# Mutating a minibinder against a bacterial DUF2849 domain-containing protein

The binder covers a surface of this DUF2849 domain-containing protein that runs from a pair of strands, across a loop, to a short helix. Hydrophobic side chains lie along it, with polar and charged groups among them.

Target sequence: MKKILTANNLLSGKVIYLTSEKKWVENLANAVVFDKQEDSDNALTFADTQINKLQSAYLIDVVLTLDGTPMPISNQELIRAAGPTNYFHGKQTEKN

Starting binder, 63 residues in three helices: PTKEEIKEELTRLFAKIMVTKSSATRMALIREWLRVGAQLPESDFDAIMRELAERAEEAQAAQ

The predicted pose of the binder on its target:
Amino acid sequence: MKKILTANNLLSGKVIYLTSEKKWVENLANAVVFDKQEDSDNALTFADTQINKLQSAYLIDVVLTLDGTPMPISNQELIRAAGPTNYFHGKQTEKN
Amino acid sequence: PTKEEIKEELTRLFAKIMVTKSSATRMALIREWLRVGAQLPESDFDAIMRELAERAEEAQAAQ
């Protein structure tokens, strides 16, 4: 099962996701997807170095949509991703 | 609606979510998915979601 790494920003409390550039973003569509446990374990180790910026970090299971967007497969994480603090709400349209 | 009818609706919504390219449309489908799934116990909803996700994963791996 593919995984992504999620956390909460320590100061703002917002839901964030780790990118391939080792940045934290609010947009789920930009989250790096891990296929191998070695890579997801390394991402967890990286997140441990960031405890002064994060509230808690953990891996969640996702499935990729046709356009490659990760979609959480647990009810709780899907609600969390779709909530008002997450970029899914209006973010994909951009402020074009 | 019966449990089977709810499962059929969730299955149909999942298929639309997986193929939709529009962010706004996908979000609307996800919200409807969550609303329909709320009619089931959480364990039943999670089991259906996992089953559908596993089917999608197998299809993607076959590419």

All structures here are computed, and every statement about binding is a prediction from those models, not a measurement. Each variant is compared with the parent sequence, meaning the best design so far, and its mutations are carried forward only where stated.

## R31→I

The R31→I variant is predicted to bind the target better. Either side chain, on binder helix 2, only grazes target A82. Elsewhere, binder W33 and D46 gain hydrogen bonds to target N75, so the benefit may be indirect. I31 joins the parent sequence.

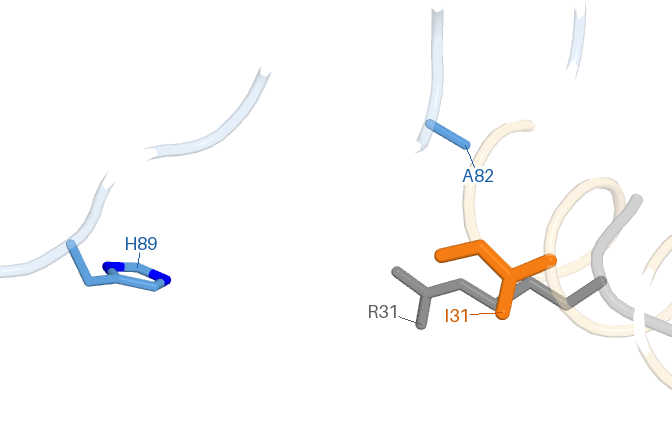
Binder R31→I near target A82 and H89, with the old side chain gray, the new one orange and target residues blue. These views use one predicted model apiece and draw its polar contacts as dashes; a bond that most other predictions lack is treated as absent in the text.

## F45→M and D46→P

Together, F45→M and D46→P make the modeled binder less sticky. Both original helix 3 residues hydrogen-bond to target N75, and F45 also packs against it. Methionine merely brushes N75, proline makes no lasting contact, and binder W33 loses its bond to N75. Proline may also disturb the helix, but neither mutation can be blamed alone.

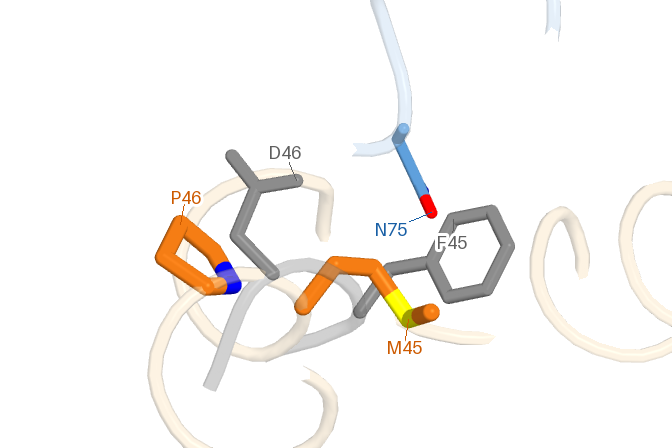
Binder F45→M and D46→P beside target N75.

## M18→L and Q60→R

The predicted consequence of M18→L with Q60→R is a loss in complex formation. In the parent, M18 on helix 1 rests against target V63 and T65 and shares a backbone hydrogen bond with target L66. Q60, on binder helix 3, bonds to the backbone of target L64. The variant cannot be placed reliably, so its contacts are unknown.

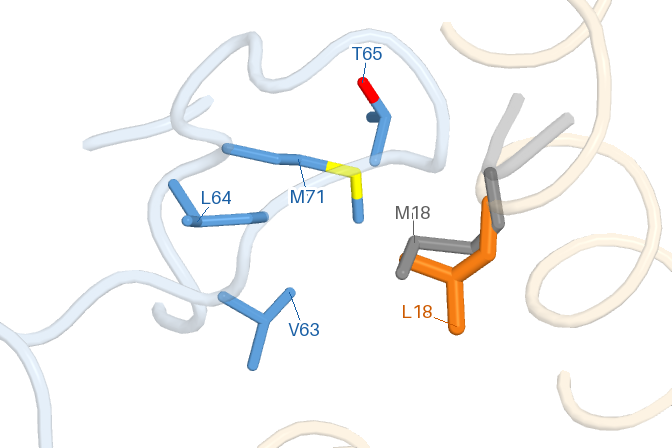
Binder M18→L among target V63, L64, T65 and M71.

## Q60→E

Predicted engagement of the target wanes with Q60→E. Glutamine can donate a hydrogen bond and charged glutamate cannot, which may explain why the bond to the backbone of target L64 gives way to a glancing contact with target K2. Binder I30 also loses its packing against target L78, and binder W33 its bond to target N75.

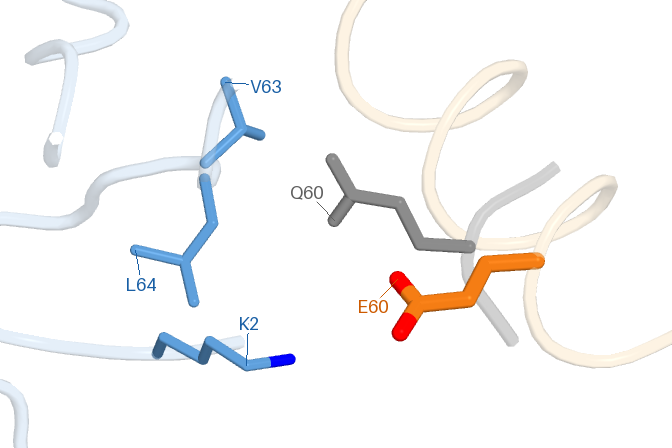
Binder Q60→E near target K2, V63 and L64.

## M18→N

For M18→N, we'd expect binding far weaker than the parent sequence's. The model finds no dependable arrangement for the complex. Asparagine is shorter and more polar than methionine, so it probably cannot reproduce the packing against target V63 and T65.

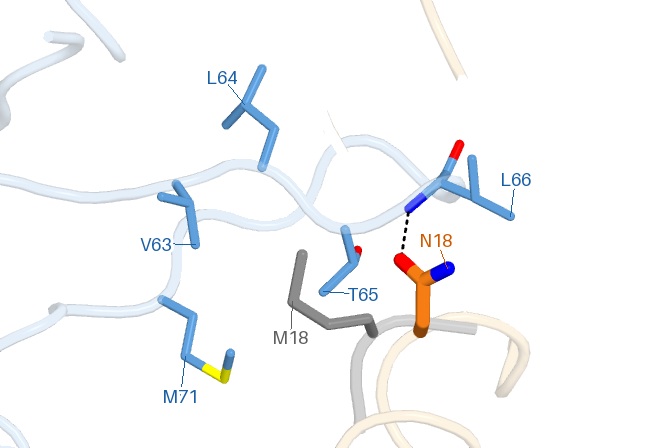
Binder M18→N with target V63, L64, T65, L66 and M71.

## M18→K and R26→K

M18→K with R26→K is predicted to leave the binder much less able to bind. In the parent, R26 on helix 2 packs against and hydrogen-bonds to target T65, and forms a salt bridge with target D67. The variant's placement is uncertain. Lysine keeps the charge at 26 but lacks arginine's broad bonding tip, while at 18 it brings charge to a packing site. Either could hurt.

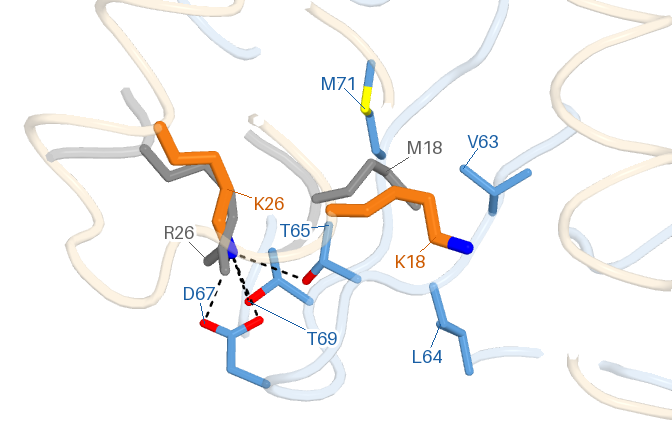
Binder M18→K and R26→K with target V63, L64, T65, D67, T69 and M71.

## F14→L and F45→Y

In the model, F14→L and F45→Y render the binder far less sticky. The parent's F14, on helix 1, lies against target M71, and its F45 against target N75. One mutation removes an aromatic ring and the other adds a hydroxyl, but without a trustworthy structure we cannot say which contact suffers.

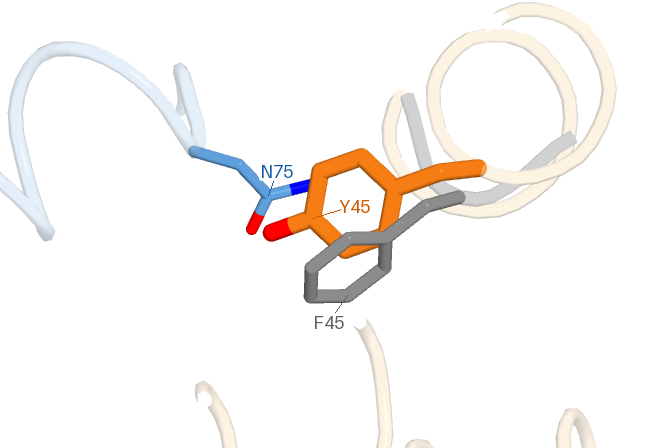
Binder F45→Y beside target N75, with the variant laid onto the earlier design's pose.

## M18→A

M18→A brings a large predicted loss in complex formation, and the binder's position is unresolved. Alanine could in principle keep the backbone bond to target L66. The result therefore suggests that methionine's long side chain, reaching across target V63 and T65, matters in itself.

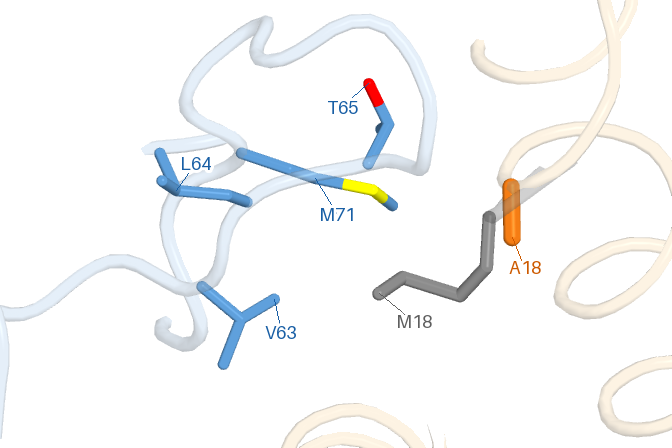
Binder M18→A among target V63, L64, T65 and M71.

## D46→L

With D46→L, modeled engagement weakens. Aspartate hydrogen-bonds to target N75, whereas leucine's nonpolar side chain only skims it. Binder W33 loses its bond to N75 too. This spot seems to suit a polar partner, consistent with the earlier proline variant.

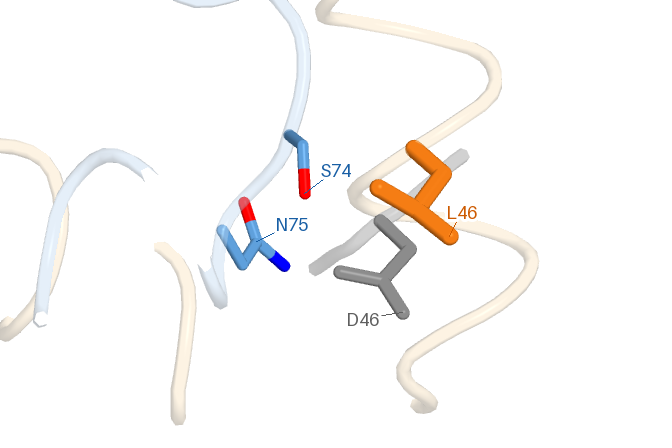
Binder D46→L beside target S74 and N75.

## A53→S

We'd expect A53→S to bind more weakly than the parent sequence. Both residues pack from helix 3 against target I73, so the local contacts do not explain the drop. A hydroxyl may be unwelcome beside that hydrophobic side chain. Farther away, binder W33 again loses its bond to target N75.

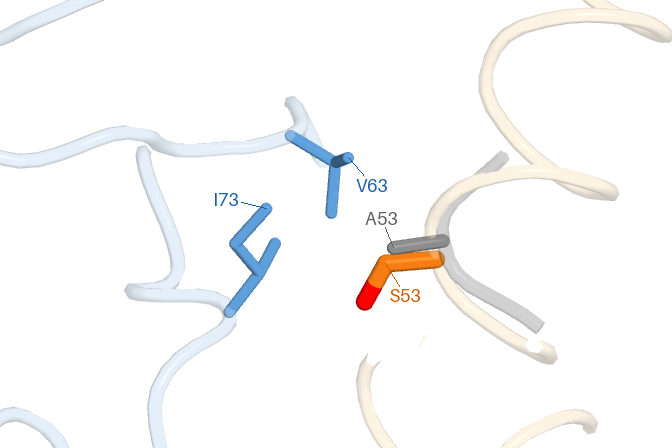
Binder A53→S near target V63 and I73.

## I30→G and M49→I

The variant with I30→G and M49→I is predicted to be far less able to bind. In the parent, I30 on helix 2 meets target L78, while M49 on helix 3 spans target I73, N75 and L78. No reliable complex emerges. Glycine removes a side chain and can loosen a helix, and isoleucine has less reach than methionine, so either might undo this packing.

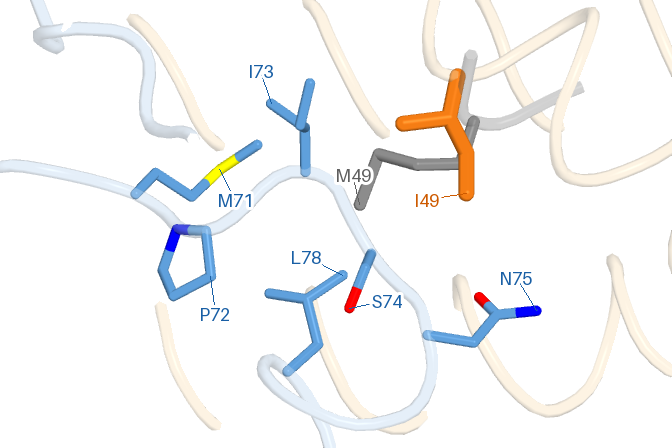
Binder M49→I with target M71, P72, I73, S74, N75 and L78.

## F14→V

F14→V makes the modeled binder much less sticky, and it cannot be positioned with confidence. Valine is probably too small to replace the ring against target M71. The earlier variant containing leucine here fits that reading, although it carries a second mutation.

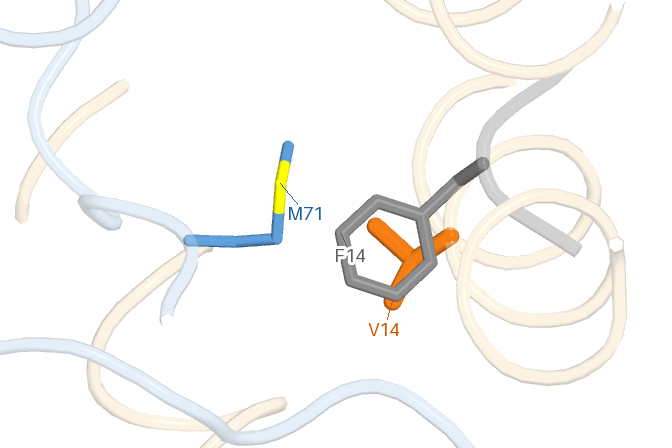
Binder F14→V beside target M71.

## R26→S and A53→Q

For R26→S with A53→Q, the computed result is a large loss in complex formation. The new contacts are uncertain. Serine cannot replace arginine's salt bridge to target D67, and glutamine may crowd target I73 where alanine fits, but their shares of the loss are unknown.

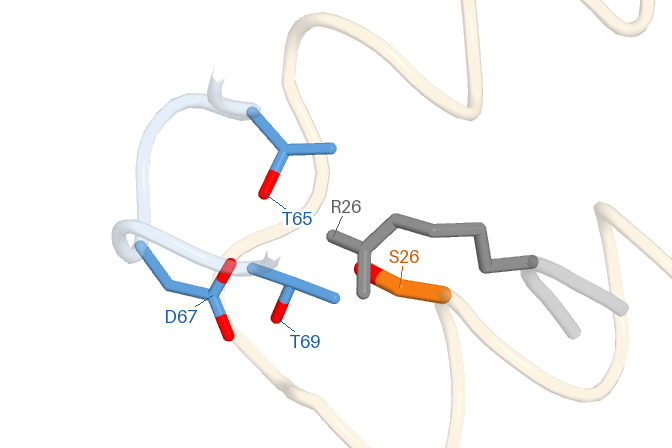
Binder R26→S near target T65, D67 and T69.

## E4→R and W33→I

Predicted engagement intensifies greatly with E4→R and W33→I. Position 4, on helix 1, has no persistent target contact before or after. On helix 2, tryptophan's hydrogen bond to target N75 gives way to isoleucine's light touch on target L78.

The wider interface shifts. Binder F14 gains packing against target V63, binder E42 gains it against target N75, and binder R26 moves its packing from target T65 to T69. Target N75 loses a hydrogen bond from binder D46 and packing from binder M49.

Removing the bulky ring may let the helices settle differently, though the charge reversal at position 4 could also contribute. Evidently the W33 bond, lost in several poorer variants, is dispensable here. Both mutations join I31 in the parent sequence.

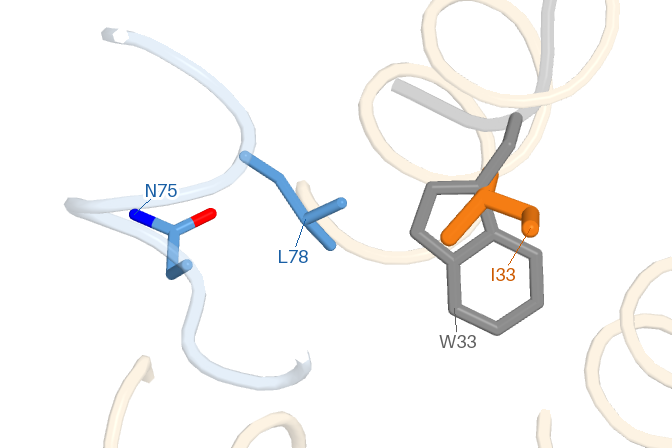
Binder W33→I beside target N75 and L78.

## E57→I

For E57→I, we'd expect binding about on par with the parent sequence's. Both side chains pack from helix 3 against target M1, suggesting that this contact does not need a charge. The parent keeps E57.

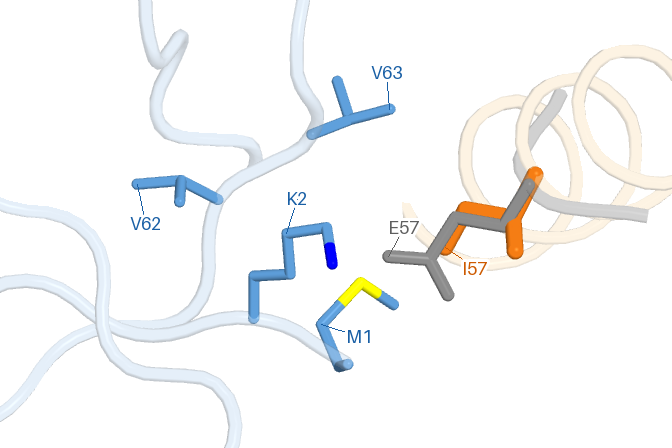
Binder E57→I near target M1, K2, V62 and V63.

## L34→F

L34→F is predicted to leave the binder far less able to bind. Leucine, on helix 2, nestles against target N75, L78 and I79, while phenylalanine retains only I79. Binder M27 and I30 also lose their packing against target A82 and L78, respectively. The larger ring plausibly props this helix away from the target.

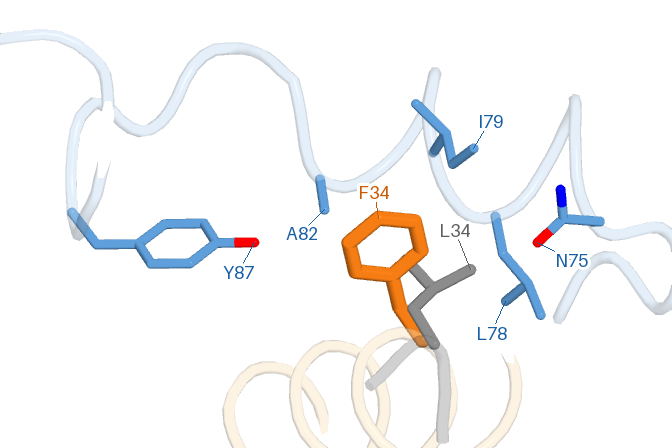
Binder L34→F with target N75, L78, I79, A82 and Y87.

## R4→K and I31→R

R4→K and I31→R leave the modeled binder about as sticky as before. Position 4 stays positive and makes no lasting target contact. Arginine at 31 hydrogen-bonds to the backbone of target A82, a residue that isoleucine only grazes. Isoleucine's earlier advantage may thus depend on the surrounding sequence. The parent sequence stays unchanged.

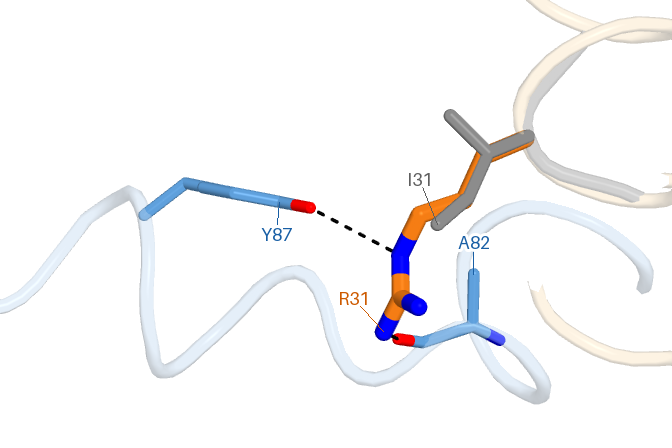
Binder I31→R near target A82 and Y87.

## The resulting design

The best design carries E4→R, R31→I and W33→I. Its interface is modeled with confidence, and it is predicted to bind far better than the starting binder.

Final sequence: PTKREIKEELTRLFAKIMVTKSSATRMALIIEILRVGAQLPESDFDAIMRELAERAEEAQAAQ

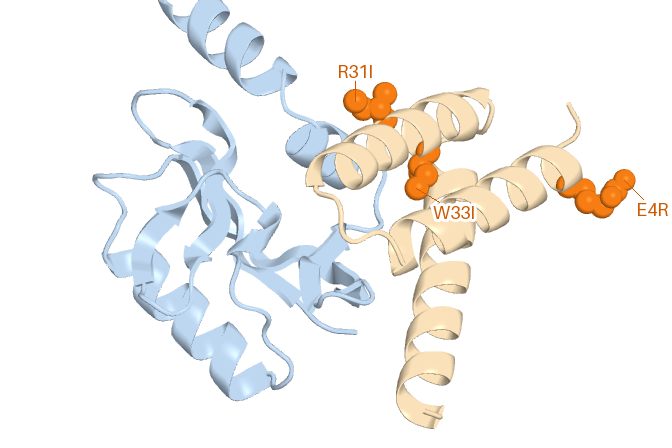
The whole final complex, with the target pale blue, the binder pale orange and the side chains changed by E4→R, R31→I and W33→I as orange spheres.

## What this target wants

Along the target's strands and adjoining loops, the predictions favor large hydrophobic side chains: binder F14 against target V63 and M71, and binder M18 against target V63 and T65. Along the target's helix, they favor closely fitting aliphatic residues, with binder L34 and I30 meeting target L78. Between these patches, binder M49 and the small A53 cover target I73.

The favored polar partners are binder R26 for target D67, binder D46 for target N75, and binder Q60 for the backbone of target L64. Binder F45 adds aromatic packing against target N75 and L78. Support for binder R26, I30, F45 and M49 is less direct, since each changes only alongside another mutation.

The predictions argue against shrinking binder positions 14 or 18, putting an aromatic ring at 34, adding polarity at 53, or giving up the hydrogen-bonding groups at 46 and 60. Position 57 appears more tolerant, and isoleucine is favored over tryptophan at 33, at least when position 4 is positively charged.